An exposed phenylalanine, set on a helix between two aspartates, was the most distinctive residue of this site on phage baseplate assembly protein W from Plesiomonas shigelloides. The binder was an antibody Fv. Every structure and every change in binding described here was computed by a model, and none was measured.

Target sequence: MFGMDARTGRTLRGFEQLASRLQQLFTTRQGSRYRRRAFGCHVPDYLGRNVSPDVALLIKADMFDAMADPANGITDFSPKRIELKPADAGFFVSIFGHYEGEYVEVKVHV

Starting design: VH: QVQLVQSGAEVKKPGASVKVSCKAFGYTFTSRRMHWVRQAPGQGLEWVGWIYPNIGITNYAQKFQGRVTMTRDTSISTAYMELSRLRSDDTAVYYCARGSGHFGTLGIWGQGTMVTVSS VL: DIQMTQSPSSVSASVGDRVTIACRASESYGGLLNWYQQRPGKAPQLLIYAMRQLQSGVPSRFSGSGSGTDFTLTINSLQPEDFATYYCQQSYLGIFTFGGGTKLEIK

Predicted complex (target, then binder):
Amino acid sequence: MFGMDARTGRTLRGFEQLASRLQQLFTTRQGSRYRRRAFGCHVPDYLGRNVSPDVALLIKADMFDAMADPANGITDFSPKRIELKPADAGFFVSIFGHYEGEYVEVKVHV
Amino acid sequence: QVQLVQSGAEVKKPGASVKVSCKAFGYTFTSRRMHWVRQAPGQGLEWVGWIYPNIGITNYAQKFQGRVTMTRDTSISTAYMELSRLRSDDTAVYYCARGSGHFGTLGIWGQGTMVTVSS
Amino acid sequence: DIQMTQSPSSVSASVGDRVTIACRASESYGGLLNWYQQRPGKAPQLLIYAMRQLQSGVPSRFSGSGSGTDFTLTINSLQPEDFATYYCQQSYLGIFTFGGGTKLEIK
């Protein structure tokens, strides 16, 4: 799902950029970028581990923290709910929230 | 100005429970984890656990698993830590501290709540 | 869980001295380390984050370094207000761990 006004096709382009920004955020270990050491999160620390229900909650907490951190620049999206599904490598993630007043689902693969 | 204000000192007997509160001011309470850290007299800092107030999930240090419960009331921007089956070695100052996703820091601390457990 | 070992547990020094405090992780976790200052009767205050970044308002006589398992805090030219206890802290996989602390006392 996504929010789009037919007169503002740029909302669709902005939403695709949001998805790309979240994809980059959740795949970047905080501190790993030389020029942007504050950017990133701790979600990559869980890669290669079994994701029990308890571990999934810890991953979700880290994702919410990362999106709230000003250093990560996610100021145009208000996340409300996260769903994780295991993948052959990493996780499939659905992040639900408000983007430009519309309730949207952003999908990323970590 | 961001501020955390804790409940007052408590005196308890062994076997009782204590519930400490931490009221948050000056930021969106649900946007950051709240940590609890304790310090026995003359001793170092010991992390107890955190709660993420948005969705109420918690993580506790293994030492406290089964005896600690962290909760929150988002309508009054207040976090709680309850420690049960108290022992004399639970005597400590209990701090709440706001965590950040930013480098895993605890940047804002409450004033501390002294909990004394004595017979 | 990652254990953090600080050394020394205490140090006596004079105003103007240089002091170095060490913190060692029980294993490499690939993460970052933070330092706190605690004055007697007060809550801890964040001093240095991400090994070497000074928190706002912290004087430049404080510096941090290290990587892997070995981290240091250095205080150049000690001032009277620097006599306090210092703690390192890390987090990994949702678990937060403090070092045992280093008490810096006036000689």

Numbering runs sequentially along each chain, without an antibody scheme. Binder residues carry VH or VL, and unprefixed residues belong to the target.

In the starting model, VH Tyr52 lay against that phenylalanine, Phe64, while VH Arg33 formed salt bridges with Asp62 and Asp65. Other CDR-H2 residues covered Leu57, Leu58 and Ala61. CDR-H3 reached Gln30, Arg37, Ala38 and Asp69, and CDR-L3 met Asp45, Tyr46 and Arg49. Each variant was built from and compared with the reference, meaning the best design up to that point.

VH Arg33→Leu with VH Tyr52→Lys gave a much poorer predicted binder. Leucine could not replace the arginine's salt bridges to Asp62 and Asp65, and lysine offered Phe64 no aromatic ring. The variant could not be placed reliably on the target, so these explanations were inferred from the old contacts, and either loss may have dominated.

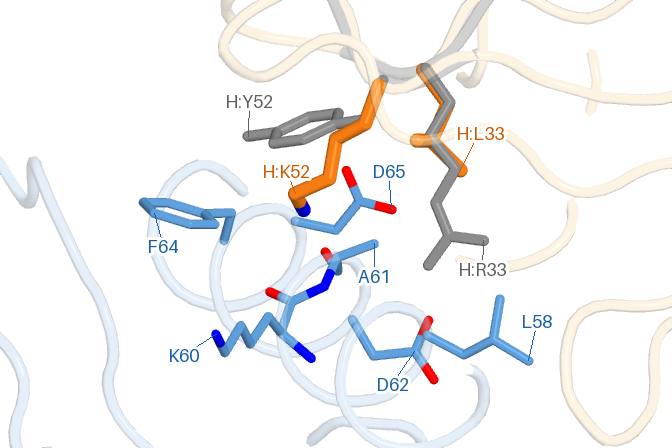
VH Arg33→Leu and VH Tyr52→Lys are overlaid on the reference pose near Asp62, Phe64 and Asp65, with old side chains gray, new ones orange and target residues blue. Throughout, dashed lines are the polar contacts of just the one model drawn; some don't hold up in repeat predictions, and the text doesn't count them.

VH Tyr52→Asn, made alone, was expected to yield a weaker binder. This CDR-H2 tyrosine had rested on Phe64, and a short polar amide probably covered the helix less well than a ring did. The model settled on no clear arrangement for the new complex, and the starting design remained the reference.

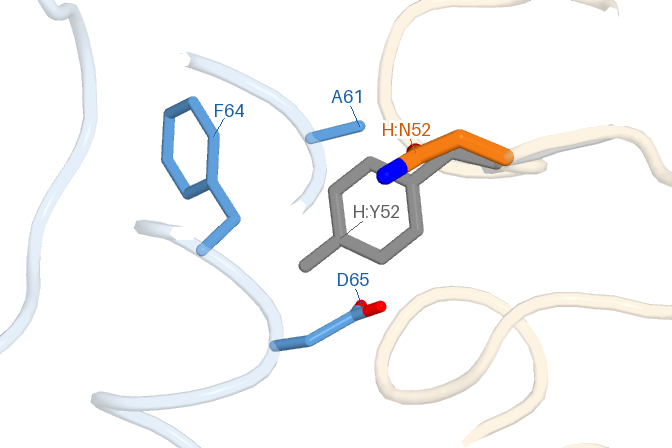
VH Tyr52→Asn is shown beside Ala61, Phe64 and Asp65.

Combining VH Arg33→His, VH Asn54→Thr and VL Tyr92→Arg made a far poorer predicted binder. Histidine, short and mostly neutral, was an unlikely substitute for an arginine spanning two carboxylates. VL Tyr92 had lain against Asp45 and hydrogen-bonded to Arg49, which a new arginine might repel, whereas VH Asn54 had only grazed Phe64. The new geometry was uncertain, and the three effects could not be separated.

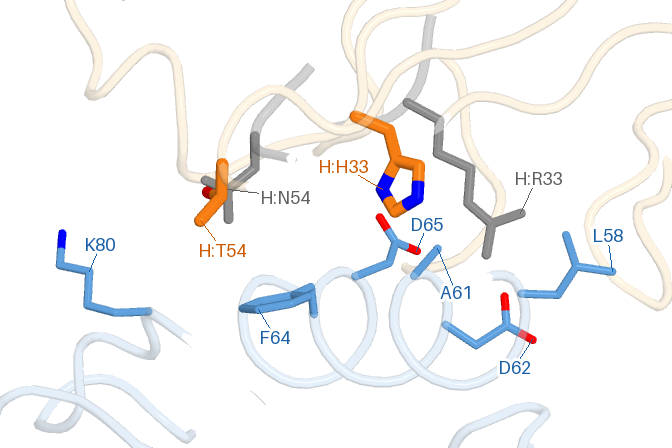
VH Arg33→His and VH Asn54→Thr appear with Asp62, Phe64 and Asp65.

A variant carrying VH Arg32→Tyr, VH Phe103→Lys and VL Leu93→Ser was expected to be a much weaker binder. VH Arg32 had hydrogen-bonded to the backbone of Ala68, VH Phe103 had nestled against Gln30, Arg37 and Ala38, and VL Leu93 had sat among Asp45, Tyr46 and Arg49. No dependable structure emerged, but disturbing three loops and removing two hydrophobic side chains plausibly cost too much contact.

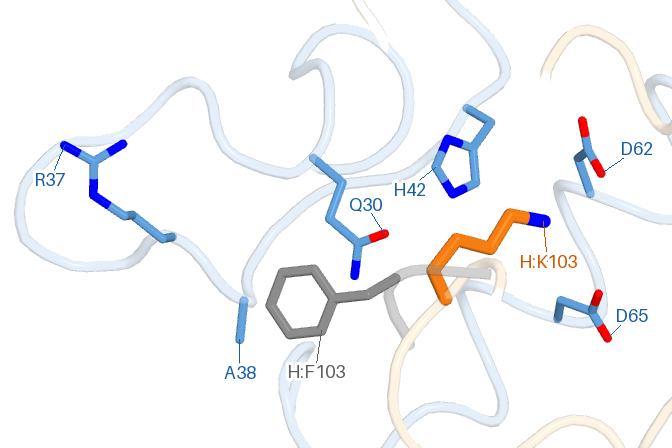
VH Phe103→Lys is superimposed on the reference pose near Gln30, Arg37 and Ala38.

Pairing VH Ile57→Val with VH Phe103→Lys produced a poorer predicted binder. Valine trimmed a carbon from the CDR-H2 side chain that touched Leu57, and lysine again removed the CDR-H3 ring. Reduced packing was a reasonable guess at either position, although the variant's placement was too doubtful to confirm it.

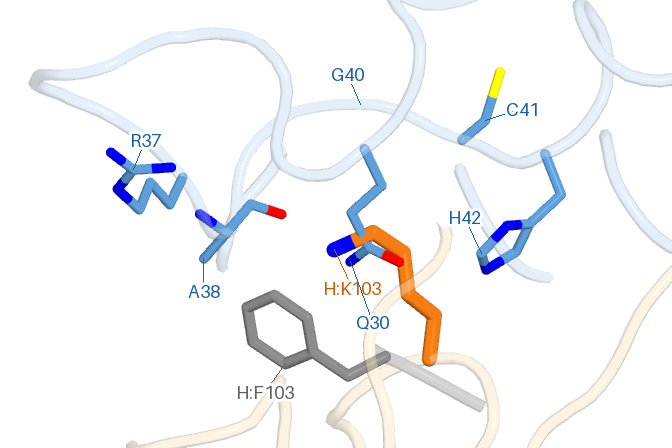
VH Phe103→Lys, laid onto the reference pose, is drawn with Gln30, Ala38 and His42.

With VH Arg32→Gln, VH Arg33→Thr and VL Gly94→Val, the Fv became a much poorer predicted binder. CDR-H1 gave up two positive charges, including the one paired with Asp62 and Asp65. In CDR-L3, a branched valine may also have disturbed the backbone hydrogen bond from glycine to Tyr46. The new contacts were unresolved. Every replacement of VH Arg33 had accompanied a large decline, though always alongside other mutations.

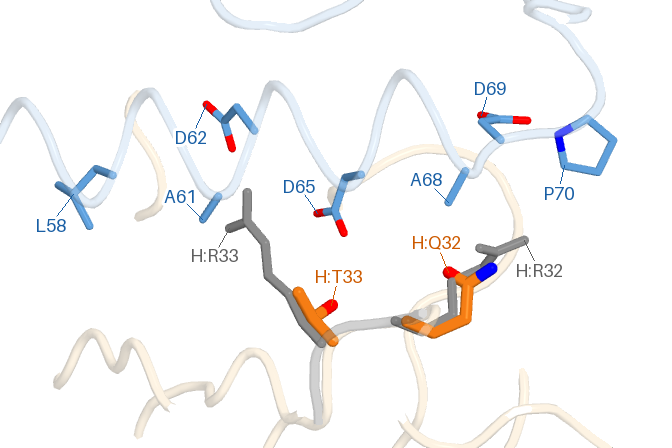
VH Arg33→Thr and VH Arg32→Gln are overlaid on the reference pose beside Asp62, Asp65 and Ala68.

VH His102→Asp and VL Leu93→Asn together were expected to make a far weaker binder. The CDR-H3 histidine had hydrogen-bonded to Asp69 through both backbone and side chain, so aspartate risked setting one negative charge against another. Asparagine kept roughly the size of leucine but lost its hydrophobic surface next to Tyr46. Without a trustworthy model of the complex, both explanations stayed tentative.

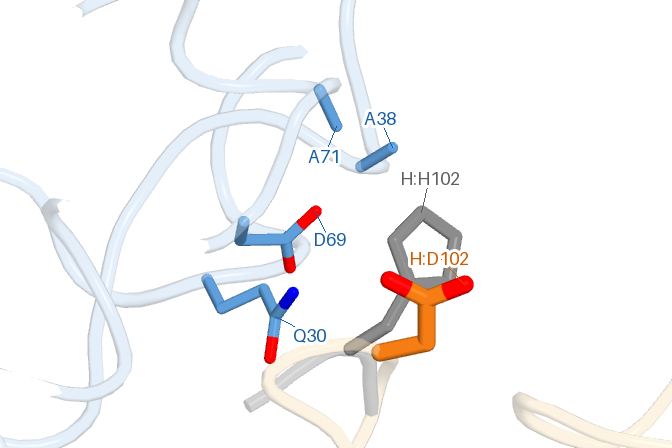
VH His102→Asp is placed on the reference pose near Gln30, Ala38 and Asp69.

The single mutation VL Leu93→Lys resulted in a much poorer predicted binder. Here the loss belonged to one position. Lysine might in principle have paired with Asp45, but no convincing bound arrangement appeared. The patch formed by Asp45, Tyr46 and Arg49 seemed to suit a nonpolar side chain, and Arg49 may also have opposed the added charge.

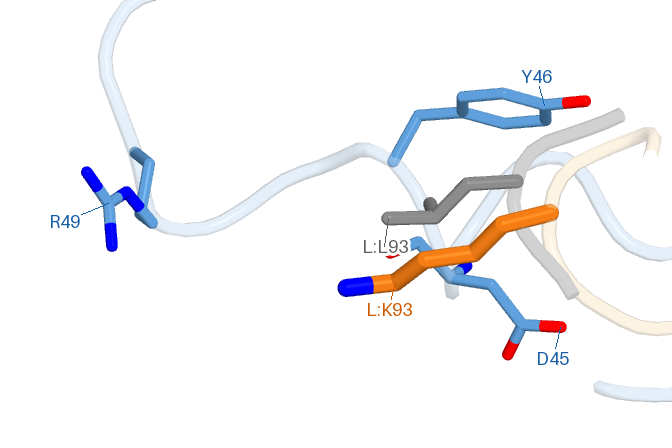
VL Leu93→Lys is shown among Asp45, Tyr46 and Arg49.

VH Ser31→Asn with VH Phe103→Arg gave a better predicted binder, and both mutations entered the reference. The CDR-H1 asparagine brushed Asp65 and Ala68, much as serine had. The arginine gave up the phenylalanine's packing and backbone hydrogen bond to Gln30, making only light contact with Gln30, His42 and Asp69, while VH His102 lost its backbone bond to Asp69. These contacts did not explain the gain. Attraction to the acidic surface was possible, but lysine here had appeared in two poorer variants, and neither new mutation was tested alone.

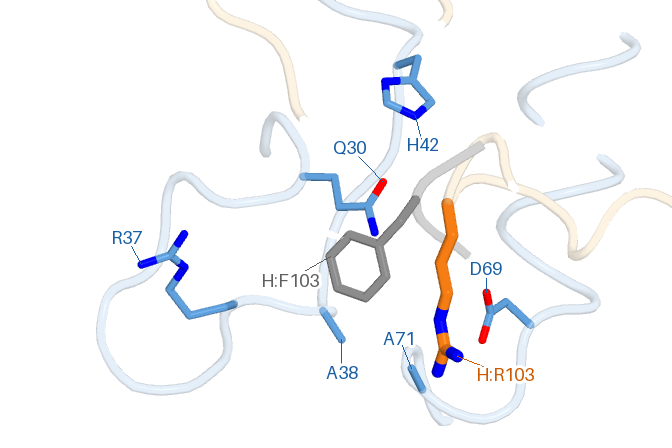
VH Phe103→Arg appears with Gln30, Arg37, His42 and Asp69.

Introducing VH His102→Gln, VL Tyr92→Glu and VL Gly94→Glu left a far poorer predicted binder than the new reference. The histidine and glycine had by then been only marginally engaged, whereas VL Tyr92 had still met Asp45 and bonded to Arg49. Replacing that ring with a carboxylate near Asp45 was a plausible cause, although the variant had no reliable pose in which to check it.

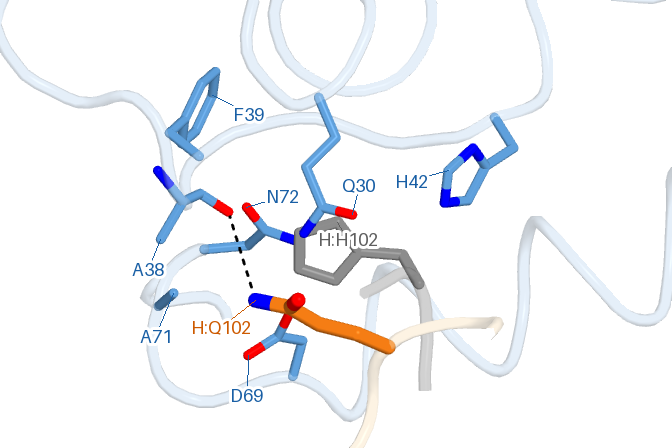
VH His102→Gln is drawn near Gln30, Ala38 and Asp69.

The combination of VH Tyr52→His, VL Met51→Ala and VL Gly94→Asp was expected to be a stronger binder, and all three were carried forward. Histidine traded the tyrosine's contact with Phe64 for packing against Ala61 and a hydrogen bond to Asp65. A compact polar ring could apparently do both jobs, which may explain why it fared differently from asparagine. VL Asp94 hydrogen-bonded to Tyr46, despite lying near the like charge of Asp62. Elsewhere, VH Ile55 gained contact with Ala61, and the backbone of VL Leu93 bonded to Tyr46. Neither residue at VL position 51, in CDR-L2, touched the target consistently. The credit could not be assigned to any one mutation.

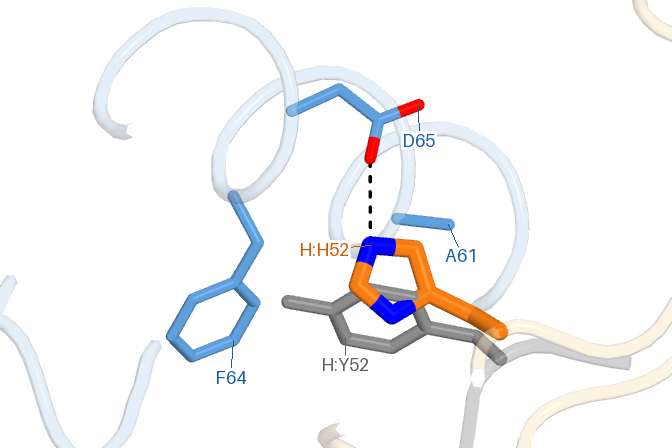
VH Tyr52→His is shown with Ala61, Phe64 and Asp65.

On its own, VL Tyr92→Gln made a poorer predicted binder and was set aside. Tyrosine had leaned on Asp45 and hydrogen-bonded to Arg49, while glutamine kept no persistent contact. Being able to form hydrogen bonds was evidently insufficient, and the ring probably supplied both a packing surface and the rigid reach needed to meet Arg49.

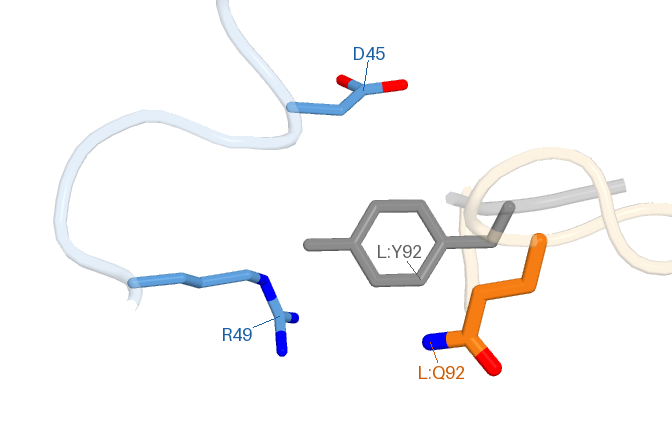
VL Tyr92→Gln appears beside Asp45 and Arg49.

VH Asn54→Gln yielded a better predicted binder, which became the reference. Asparagine at this CDR-H2 position had only skimmed Phe64, whereas glutamine packed against it. Since the amide was retained and nothing else was mutated, the extra methylene most likely helped by extending the side chain to the target's ring.

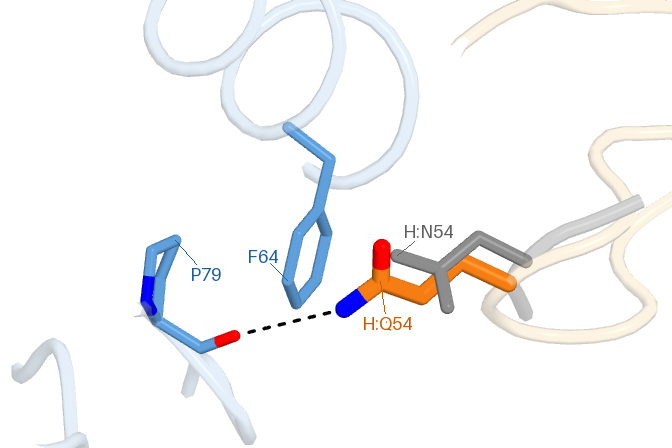
VH Asn54→Gln is drawn with Phe64 and Pro79.

After VH His102→Arg, predicted binding was about the same, and the reference kept its histidine. That residue lay only loosely against Gln30, Ala38 and Asp69. Arginine formed a salt bridge with Asp69, packed against Gln30, Ala66 and Asp69, and hydrogen-bonded to Gln30 and the backbones of Ala38 and Gly40. Its own backbone bonded to Gln30 and His42. So rich a network did not account for the flat outcome, though the cost of ordering and desolvating a long charged side chain may have offset it.

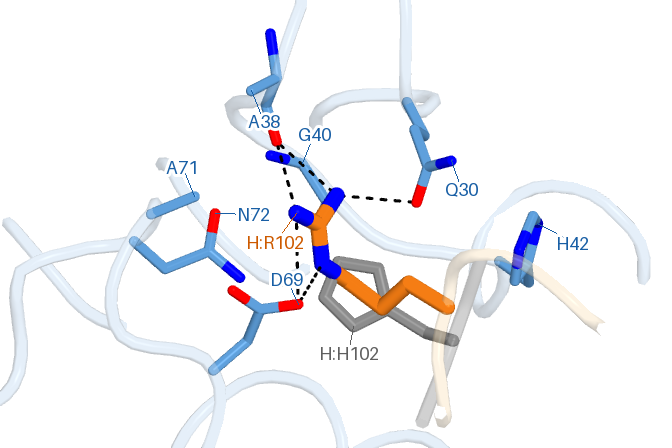
VH His102→Arg is shown amid Gln30, Ala38, Gly40, His42 and Asp69.

VH Ile55→Tyr plus VL Tyr92→His was expected to give a much weaker binder. The isoleucine had fitted against Ala61 and Phe64, where a larger tyrosine may have crowded the helix. Histidine kept a ring in CDR-L3 but was perhaps too short to preserve the bond to Arg49. The complex was modelled with too little certainty to distinguish these possibilities.

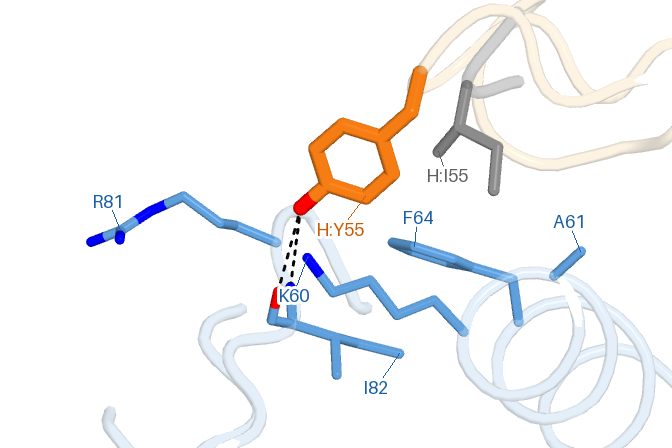
VH Ile55→Tyr appears near Lys60, Ala61 and Phe64.

Together, VH Ile55→Val, VH Arg103→Asp and VL Tyr92→Asn produced a far poorer predicted binder. The Fv shifted on the target, and neither the valine nor the asparagine held a stable contact, forfeiting packing at Ala61 and Phe64 and the interactions with Asp45 and Arg49. VH Asp103 ended up close to Asp65, so a lightly engaged positive charge had given way to probable repulsion.

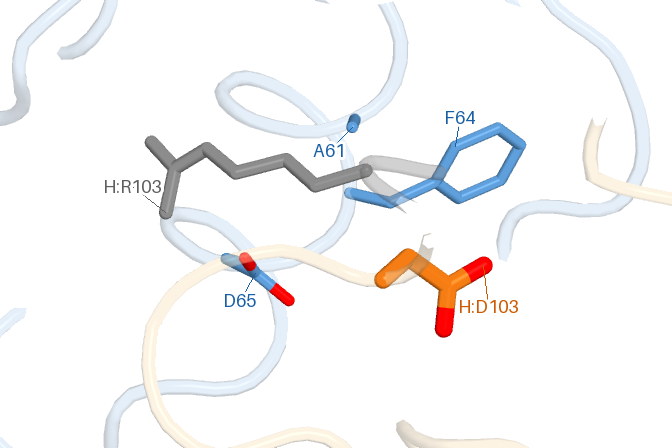
VH Arg103→Asp is drawn near Ala61, Phe64 and Asp65, with the reference binder laid onto the variant's pose.

The variant with VL Arg52→Ser and VL Leu93→Ser was expected to be a much weaker binder. VL position 52, in CDR-L2, had no lasting target contact before or after. VL Leu93 had packed among Asp45, Tyr46 and Arg49 and bonded to Tyr46 through its backbone, but serine merely grazed the latter two. The hydrogen bonds from VL Tyr92 to Arg49 and from VL Asp94 to Tyr46 also disappeared, as did the packing of VH Ile55 against Ala61. Alongside the lysine result, this suggested that the leucine helped seat the wider interface.

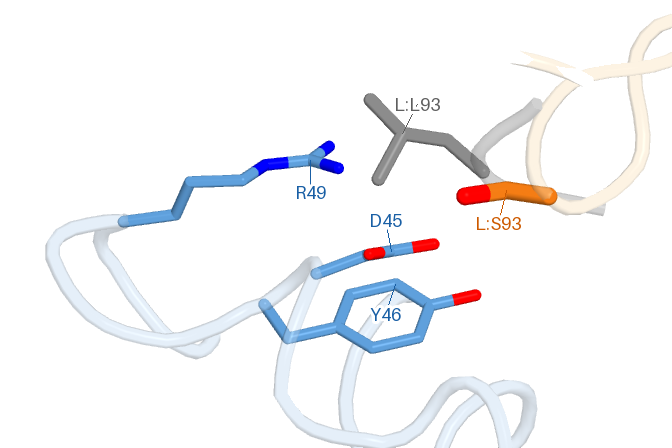
VL Leu93→Ser is shown with Asp45, Tyr46 and Arg49.

The best design overall carried VH Ser31→Asn, VH Tyr52→His, VH Asn54→Gln, VH Phe103→Arg, VL Met51→Ala and VL Gly94→Asp. It was a far better predicted binder than the starting design, and its interface was modelled with confidence.

Final design: VH: QVQLVQSGAEVKKPGASVKVSCKAFGYTFTNRRMHWVRQAPGQGLEWVGWIHPQIGITNYAQKFQGRVTMTRDTSISTAYMELSRLRSDDTAVYYCARGSGHRGTLGIWGQGTMVTVSS VL: DIQMTQSPSSVSASVGDRVTIACRASESYGGLLNWYQQRPGKAPQLLIYAARQLQSGVPSRFSGSGSGTDFTLTINSLQPEDFATYYCQQSYLDIFTFGGGTKLEIK

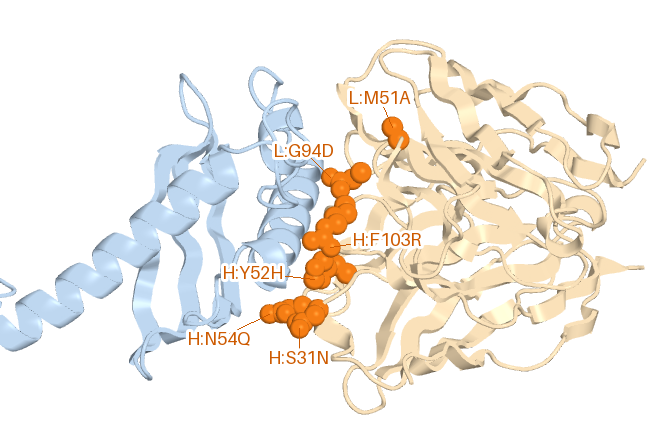
The whole final complex is shown with the target pale blue, the binder pale orange and the side chains that differ from the start as orange spheres.

The predictions favored a binder that held two neighboring patches. Along the Phe64 helix, they favored a long positive side chain, VH Arg33, to bridge Asp62 and Asp65, and a small polar ring, VH His52, to meet Ala61 and Asp65. VH Gln54 supplied the reach to Phe64 and was the only improvement isolated to one mutation. Hydrophobic VH Trp50, VH Ile55 and VH Ile57 covered the helix's nonpolar face, with VH Asn59 against Leu58 and VH Asn31 against Ala68. At Asp45, Tyr46 and Arg49, the preference was for a hydrogen-bonding aromatic at VL Tyr92 and a hydrophobic side chain at VL Leu93, each supported by a single-mutation loss. VL Asp94 added a bond to Tyr46, though it sat near Asp62.

The predictions argued against polar or charged replacements for VL Leu93 and against giving up VL Tyr92. On the evidence of combined mutations only, they also disfavored removing VH Arg33, resizing VH Ile55 and placing acidic residues in CDR-H3, near the target's aspartates. Extra contacts from VH position 102 brought no predicted gain, so the favored design was one that preserved the salt bridges and CDR-L3 packing while fitting CDR-H2 closely around Ala61 and Phe64.